Nanobody design against a Streptomyces S1 domain protein

The target is an S1 RNA-binding domain-containing protein from Streptomyces, and the sequence used may be only one domain of it. S1 domains are a widespread fold best known for binding RNA.

Target sequence: MRSFLLAKEPGQIVAGTVAEVHHFGVLVHLDGELDGLCTGFIRVPDLTWSRIDHPSEVAEAGRRITAEVITAETRSGQVTLSMKGRLPH

The binder is a nanobody (VHH) of 122 residues, numbered here sequentially along the chain.

Starting design: QVQLVESGGGLVQPGGSLRLSCAASGFIRSPLLWGWYRQAPGKQRELVARFYRGDSTEYADSVKGRFTISGDNAKNTVYLQMNSLKPEDTAVYYCNAYILLRGRRPIVGEYWGQGTQVTVSS

Modelled complex:
């Protein structure tokens, strides 16, 4: 986990699979991450430039996505991501 | 077994300050969303403030400019700094969190603390 996180830098484009969609954000299983881990997280404001009522309007479990790394926190084990401008119309 | 434990409540005069803390314990991977809610006698529980992982915040209009929510990811703790307290801020304050658990699968749980009393009275 720590080595994976140390390889992530702000601004980097990463790929992954949507794992869970919640009212507060979207969990993402990033490519290269050990099975059962889910370090990627996209906050609601970082999903799209448009206003939405629920993240399920633009995200679906099992879907492949690309996103930009905002932060990677080795102590918390979390990668914060943005999909703004990357969603299909 | 995740538990949220609030602290820092008490009795304070109008215009005073208090700092609430809420610590999460258990087999936790990461808190994702923290919230402070309050419930005055005879009223419904209402949102006070939210703290999203990645530092976004939201506040109820009635507390903007007076209350500040902040977090310490290393300690799995959220704080609510309450300044310029008014009698109408009197309530039981509850900590809420959505937390990603450690384990074989990513599981997110919603948890509530037991509450801490804040009383603003001369």
């Amino acid at each position: 986990m720590r080595s994976f996180l140390l390889a992530k830098e702000p601004g980097q484009i990463v790929a992954g699979t949507v794992a869970e969609v919640h009212h507060f954000g979207v969990l993402v299983h990033l490519d290269g991450e050990l099975d059962g881990l889910c370090t990627g997280f996209i906050r609601v404001p970082d999903l799209t430039w448009s206003r939405i009522d629920h993240p399920s309007e633009v995200a679906e479990a099992g879907r492949r996505i690309t996103a930009e790394v905002i932060t990677a926190e080795t102590r918390s084990g979390q990668v914060t991501l943005s999909m703004k401008g990357r969603l299909p119309h | 077994q995740v538990q949220l434990v609030e602290s820092g409540g008490g009795l304070v005069q109008p215009g005073g300050s208090l700092r609430l803390s809420c610590a999460a314990s258990g087999f936790i991977r990461s808190p994702l969303l923290w919230g402070w809610y309050r419930q005055a006698p005879g009223k419904q529980r209402e949102l006070v403030a939210r703290f999203y992982r990645g530092d976004s915040t939201e506040y109820a209009d009635s507390v903007k400019g007076r209350f500040t929510i902040s977090g310490d990811n290393a300690k799995n703790t959220v704080y609510l700094q309450m300044n310029s307290l008014k009698p109408e801020d009197t309530a039981v304050y509850y900590c809420n969190a959505y937390i990603l658990l450690r384990g074989r699968r990513p599981i997110v749980g919603e948890y509530w603390g037991q509450g801490t009393q804040v009383t603003v009275s001369s």

All structures and outcomes below were calculated by computer, not measured, and whether any of these designs really binds is unknown. The starting design had no dependable predicted placement on the target, so its contacts could not be listed. What could be read was its loops. CDR1 offered a nonpolar stretch, P31, L32 and L33, next to the basic R29. CDR2 carried Y52, R53 and D55. CDR3 ran from Y98 and L100 through several arginines to P106 and V108. Each design below was compared with the incumbent, the best design at that point.

1. Design 1 carried one mutation in CDR2, Y52→E. It was predicted to bind more weakly than the starting design, which remained the incumbent. Neither version had a trustworthy pose, so no contact explains the loss. The change swapped a large aromatic ring for a smaller, negatively charged side chain, and losing the ring may have been the cost.

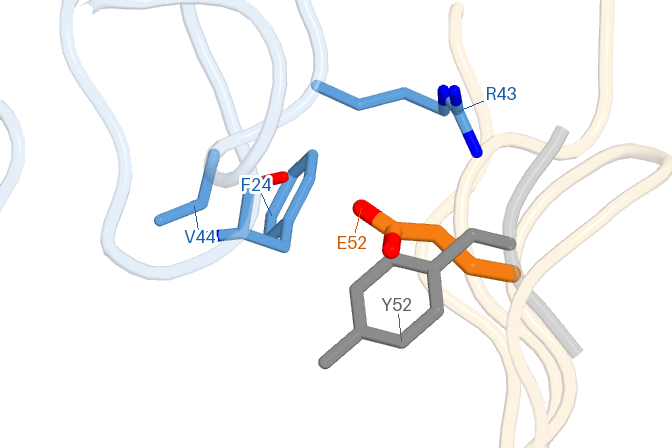
Y52→E in CDR2, with the old side chain in gray, the new one in orange and target residues F24, R43 and V44 in blue. Only one of the repeated predictions is pictured each time, with dashes for its possible hydrogen bonds; the text goes by what most predictions agree on, which may be fewer bonds.

2. Design 2 made the mutation P106→A, late in CDR3. No real change was predicted, and the incumbent stayed. Alanine is smaller than proline and frees the backbone, but with no reliable placement before or after, the model gave no sign that either property mattered here.

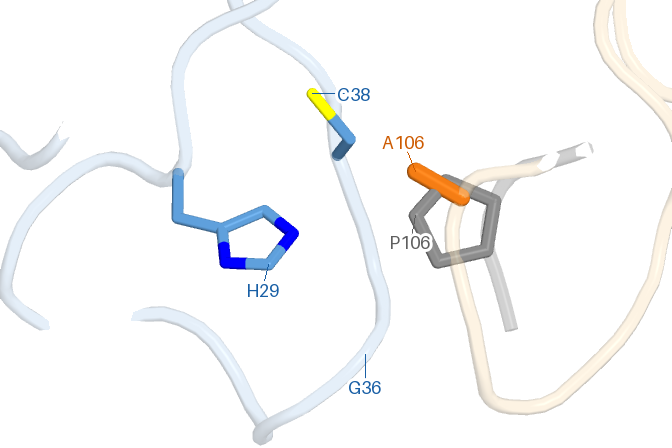
P106→A in CDR3, shown with target residues H29, G36 and C38.

3. Design 3 combined Y52→F and D55→S in CDR2 with V108→K in CDR3. In silico it came out level with the incumbent, which was kept. Phenylalanine keeps the ring of Y52 and drops only its hydroxyl, so that part of the change was mild. The three mutations were tested together, however, and small effects could have cancelled. The interface remained unresolved.

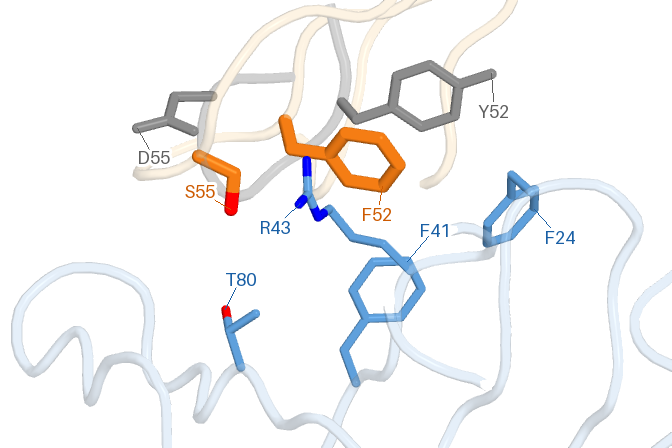
Y52→F and D55→S in CDR2, shown with target residues F24, F41, R43 and T80.

4. Design 4 replaced the tyrosine at the start of CDR3, Y98→N. Its predicted binding was about the same as the incumbent's, so it was not carried forward. An aromatic ring gave way to a small polar amide without visible cost. Because neither model placed the binder with confidence, this says little about what residue 98 would do in a settled interface.

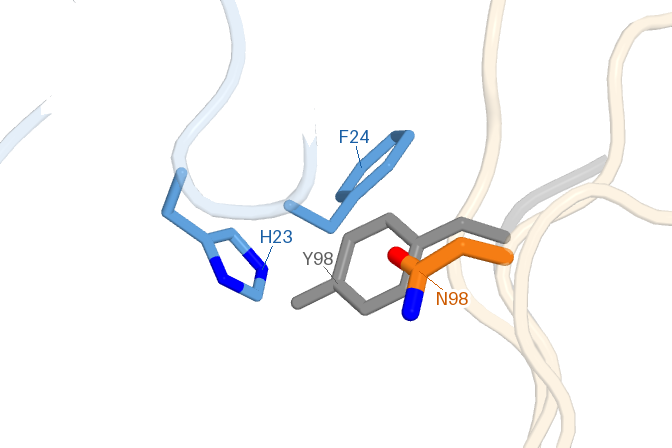
Y98→N in CDR3, shown with target residues H23 and F24.

5. Design 5 put an acid at the end of CDR1, L33→D. A predicted loss followed, and the starting design was still the incumbent. No contacts were available to account for it. A plausible reading is that a charged side chain was poorly tolerated where a nonpolar one had been.

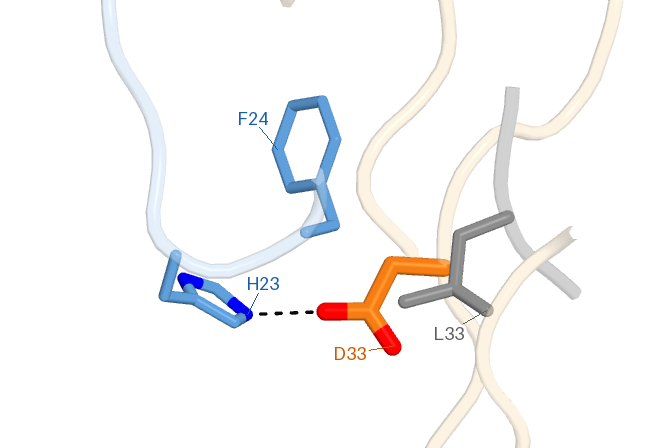
L33→D in CDR1, shown with target residues H23 and F24.

6. Design 6 changed all three loops at once: L32→Y in CDR1, Y52→K in CDR2 and L100→D in CDR3. It underperformed the incumbent in silico and was dropped. Two of the mutations introduced charge in place of a nonpolar or aromatic side chain, which may have hurt, but the test cannot say which of the three was responsible. The pose was again uncertain.

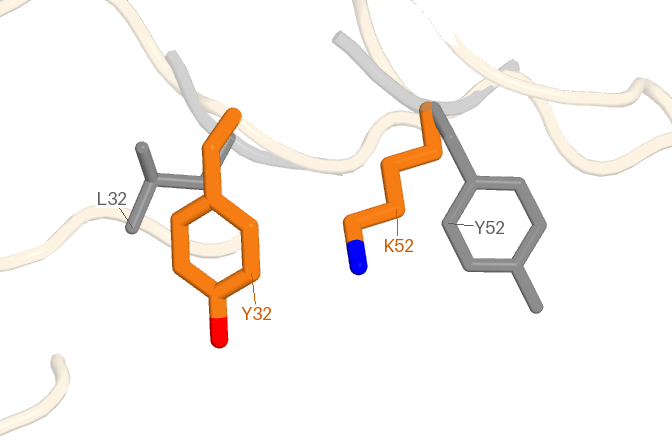
L32→Y and Y52→K, with the old binder laid onto the new pose and no target residue close enough to be drawn.

7. Design 7 joined D55→K in CDR2 to Y98→L and P106→N in CDR3. It was expected to be a weaker binder, and the incumbent held. The set reversed a charge, removed a ring and exchanged a proline for a polar residue. With no dependable contacts on either side, the loss can be neither assigned to one mutation nor explained.

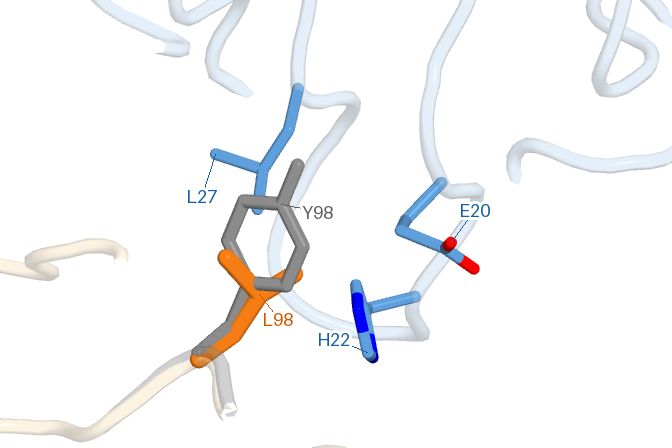
Y98→L in CDR3, with the old binder laid onto the new pose and target residues E20, H22 and L27.

8. Design 8 brought together S30→A in CDR1, R53→Y in CDR2 and P106→V in CDR3. It outperformed the starting design in silico and became the new incumbent. The interface could now be read. Binder Y53 hydrogen-bonded to target E73 and S76 and lay against E73, S76, Q78 and T80. A30 touched Q78, and V106 rested on E20 and C38. Tyrosine can offer both a ring and a hydroxyl, which probably suited this mixed polar surface, though the gain belongs to the three mutations jointly.

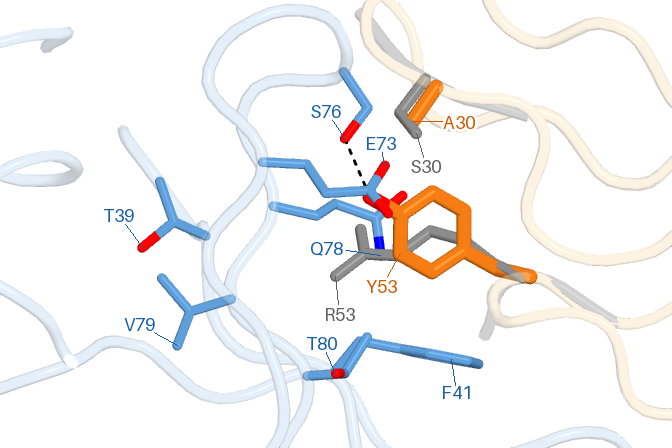
R53→Y and S30→A, shown with target residues T39, F41, E73, S76, Q78, V79 and T80.

9. Design 9 tested L32→K in CDR1. Predicted binding weakened, so design 8 remained the incumbent. In that incumbent, L32 sat against two target aromatics, F24 and F41. With lysine, the model no longer gave a dependable placement. A likely reason is that a charged side chain is a poor match for two nonpolar rings.

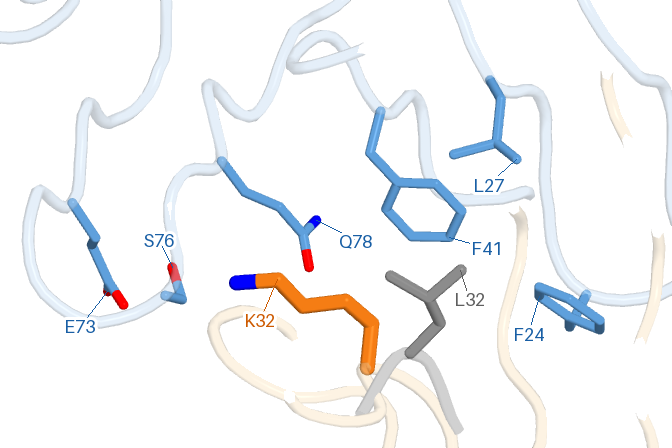
L32→K in CDR1, with the variant laid onto the earlier pose and target residues F24, L27, F41, E73, S76 and Q78.

10. Design 10 changed the neighboring residue, P31→T. The predicted loss was large, and design 8 was retained. P31 had made no lasting contact with the target, so the contacts do not explain why the placement became unreliable. Proline is the more rigid residue, and the shape of CDR1 may have depended on it.

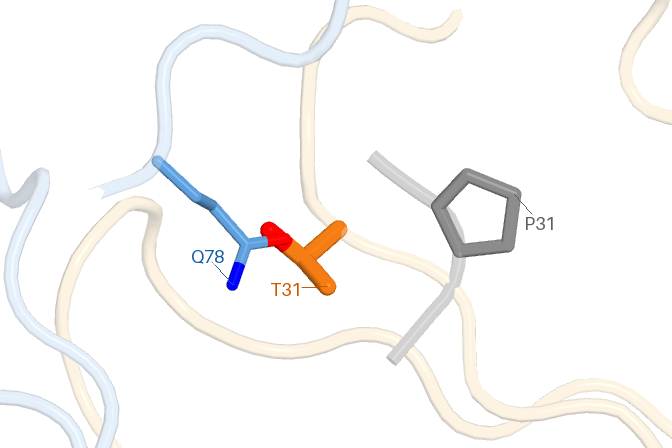
P31→T in CDR1, with the variant laid onto the earlier pose and target residue Q78.

11. Design 11 returned to the same position with P31→H. This too was predicted to bind more weakly than the incumbent, design 8, and it was set aside. Histidine is larger than threonine and aromatic, yet confidence in the pose was lost again. That is consistent with proline serving the loop itself, since it had no steady partner on the target.

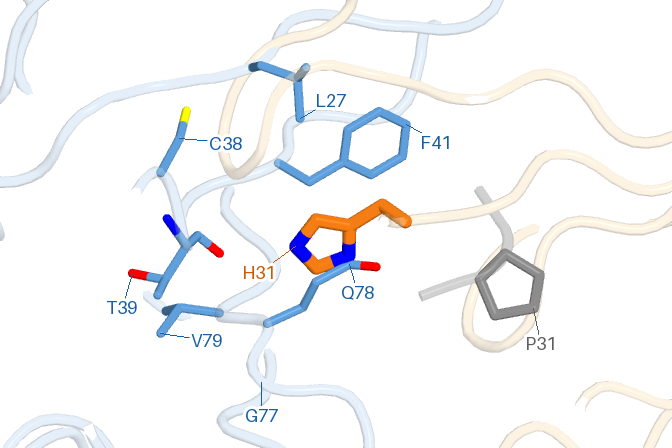
P31→H in CDR1, with the variant laid onto the earlier pose and target residues L27, C38, T39, F41, G77, Q78 and V79.

12. Design 12 made the mutation Y53→E in CDR2. It was expected to be a far weaker binder, and design 8 stayed in place. The tyrosine's hydrogen bonds to target E73 and S76, and its contact with Q78 and T80, could no longer be relied on. Glutamate would bring a negative charge toward the target's own acid, E73, and repulsion between them is a reasonable inference.

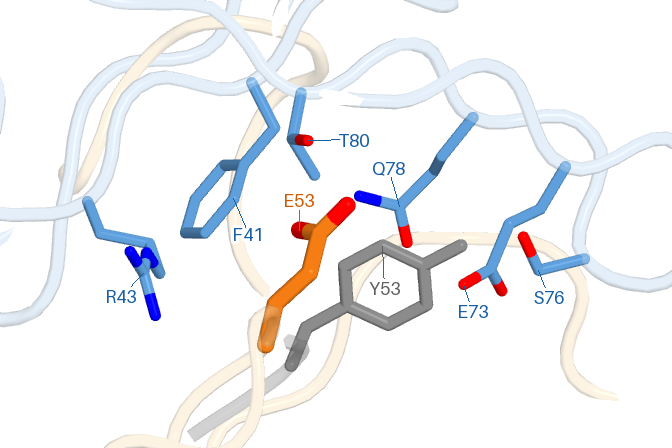
Y53→E in CDR2, with the variant laid onto the earlier pose and target residues F41, R43, E73, S76, Q78 and T80.

13. Design 13 enlarged the ring beside it, Y52→W. The result was a predicted gain, and this design replaced design 8 as the incumbent. Y52 had only grazed target F24 and R43, whereas W52 settled against F41 and R43. Elsewhere, the side chain of binder R29 gained a hydrogen bond to the backbone of target G77. Tryptophan's larger aromatic surface probably filled this area better.

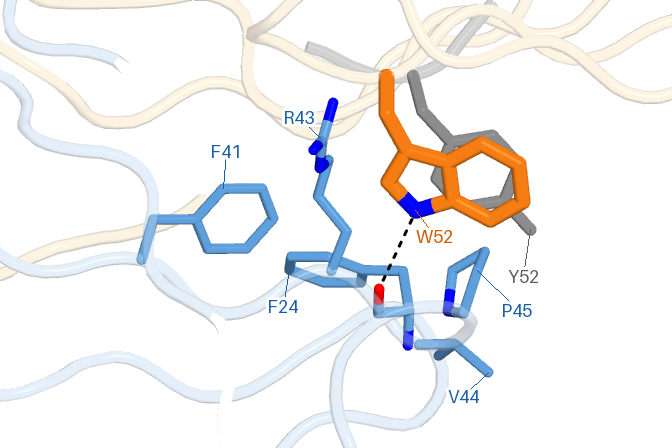
Y52→W in CDR2, shown with target residues F24, F41, R43, V44 and P45.

14. Design 14 altered that arginine in CDR1, R29→P. It fell far behind the incumbent in silico, and design 13 was kept. Proline has no side chain able to replace the hydrogen bond R29 made to the backbone of target G77, and the predicted placement became unreliable. Losing the arginine's long, polar reach is the simplest explanation.

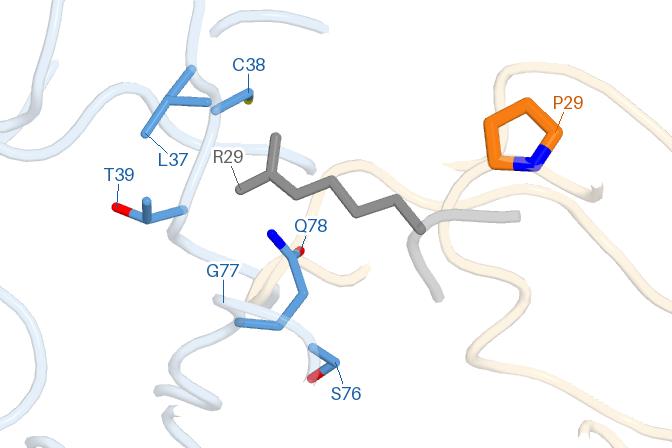
R29→P in CDR1, with the variant laid onto the earlier pose and target residues L37, C38, T39, S76, G77 and Q78.

15. Design 15 moved to CDR3 with L100→E. A large predicted loss left design 13 as the incumbent. L100 had made only slight contact with target C38 and Q78, too little to account for so big a drop. Placing a negative charge where a nonpolar side chain had been may have disturbed the loop, but that is a guess. The resulting pose could not be trusted.

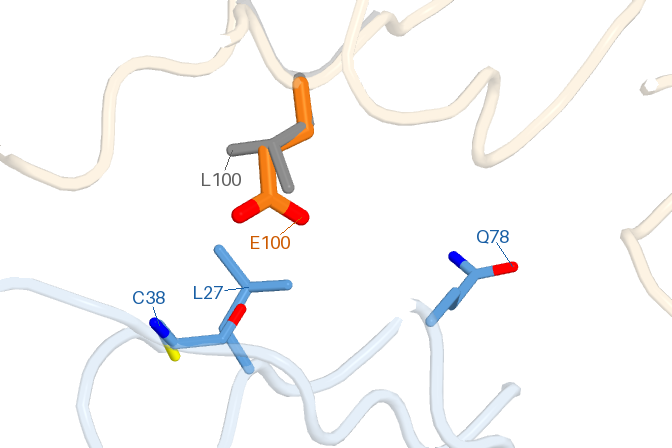
L100→E in CDR3, shown with target residues L27, C38 and Q78.

16. Design 16 went back to CDR2 with Y53→L. It was predicted to bind much more tightly than design 13 and became the incumbent. The tyrosine's hydrogen bonds to target E73 and S76 disappeared, but L53 kept contact with F41, Q78 and T80, and its backbone hydrogen-bonded to R43. Binder R29 exchanged its bond to G77 for contact with L37. A compact nonpolar side chain apparently suited the surface around F41 better than a polar-tipped ring.

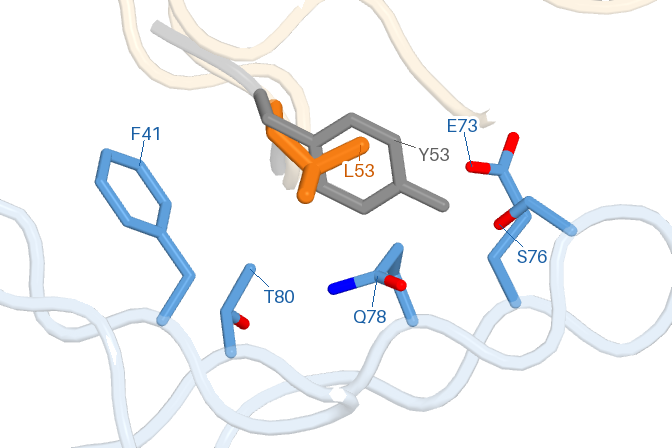
Y53→L in CDR2, shown with target residues F41, E73, S76, Q78 and T80.

17. Design 17 tested Y98→T at the start of CDR3. Predicted binding dropped sharply, and design 16 remained the incumbent. Y98 had hydrogen-bonded to target H23 while lying against H23 and F24. Threonine keeps a hydroxyl but is much smaller and has no ring, so it probably could not cover the same aromatic pair. The placement was no longer dependable.

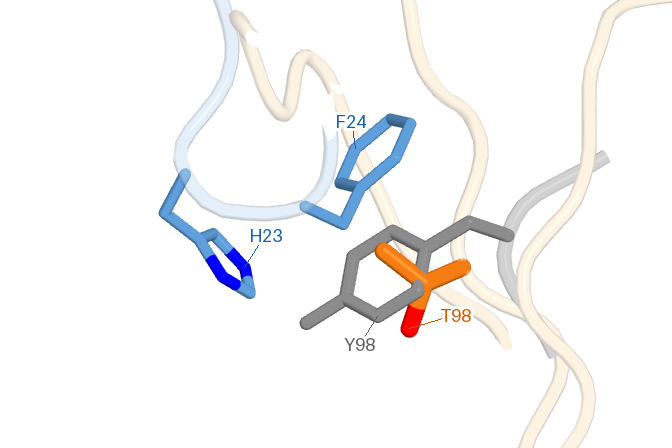
Y98→T in CDR3, with the variant laid onto the earlier pose and target residues H23 and F24.

18. Design 18 combined R29→W in CDR1, L53→E in CDR2 and Y98→V in CDR3. It was expected to be a far weaker binder than design 16, which was not displaced. W29 and E53 held no lasting contact, and V98 kept F24 but not H23. The binder shifted: Y37 and R50 formed new hydrogen bonds to H23, while A74 lost R75 and V106 lost E20. The new polar bonds evidently did not compensate, though the three mutations cannot be separated.

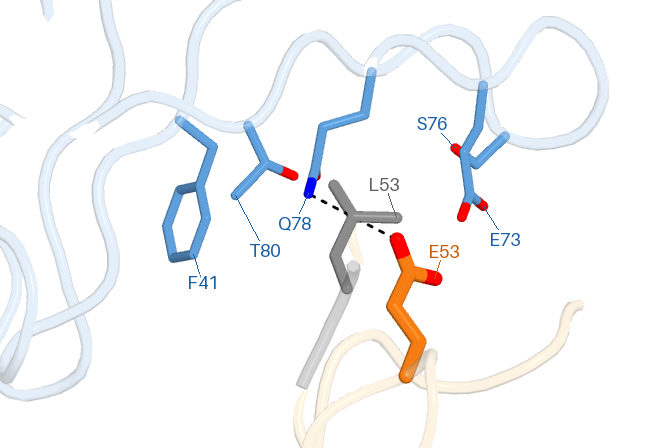
L53→E in CDR2, shown with target residues F41, E73, S76, Q78 and T80.

Design 16 was therefore the best overall, with a large predicted gain over the starting design and a confidently modelled interface. It differs from the start by S30→A, Y52→W, R53→L and P106→V.

Final design: QVQLVESGGGLVQPGGSLRLSCAASGFIRAPLLWGWYRQAPGKQRELVARFWLGDSTEYADSVKGRFTISGDNAKNTVYLQMNSLKPEDTAVYYCNAYILLRGRRVIVGEYWGQGTQVTVSS

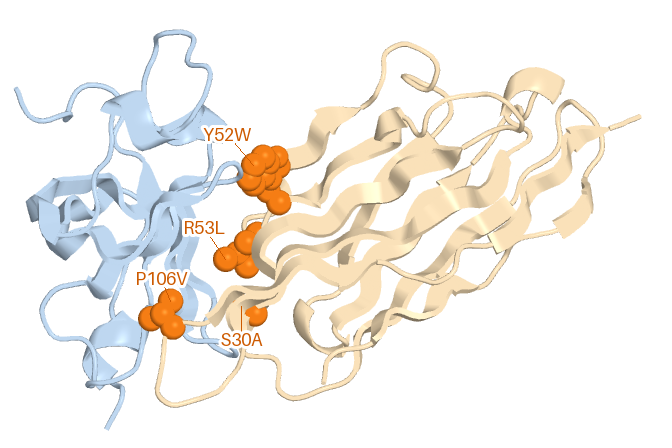
The whole final complex, with the target in pale blue, the binder in pale orange and the side chains that differ from the start as orange spheres.

What this target wants from a binder, as far as the predictions go, is a mostly nonpolar and aromatic surface laid over its own aromatics, F24 and F41, with a few polar contacts at the edges. In CDR2, they favor a large ring at 52, where tryptophan reached F24, F41, R43, V44 and P45 in the final model. At 53 they favor leucine, against F41, Q78 and T80. Tyrosine was workable there, but glutamate did badly alone and again in a group.

In CDR1, leucine at 32 suits F24 and F41, and lysine does not. Arginine is favored at 29, where proline was costly. Proline is favored at 31, probably for the loop's sake. In CDR3, tyrosine at 98 covers H23 and F24. Asparagine there made no difference in the starting design, but that was before any interface was resolved, and threonine later cost a great deal. Leucine is favored at 100, although its contacts are slight.

Some positions remain open. Valine at 106 rests on E20 and C38, but it arrived with two other mutations, and valine at 108, against F24, was changed only in a group. Framework residues N73, hydrogen-bonded to target E73, and A74, against R75, were never varied.

The clearest warning concerns acids. Each one tested alone, at 33, 52, 53 or 100, was predicted to weaken binding. Near 53, the target's own E73 offers a likely reason.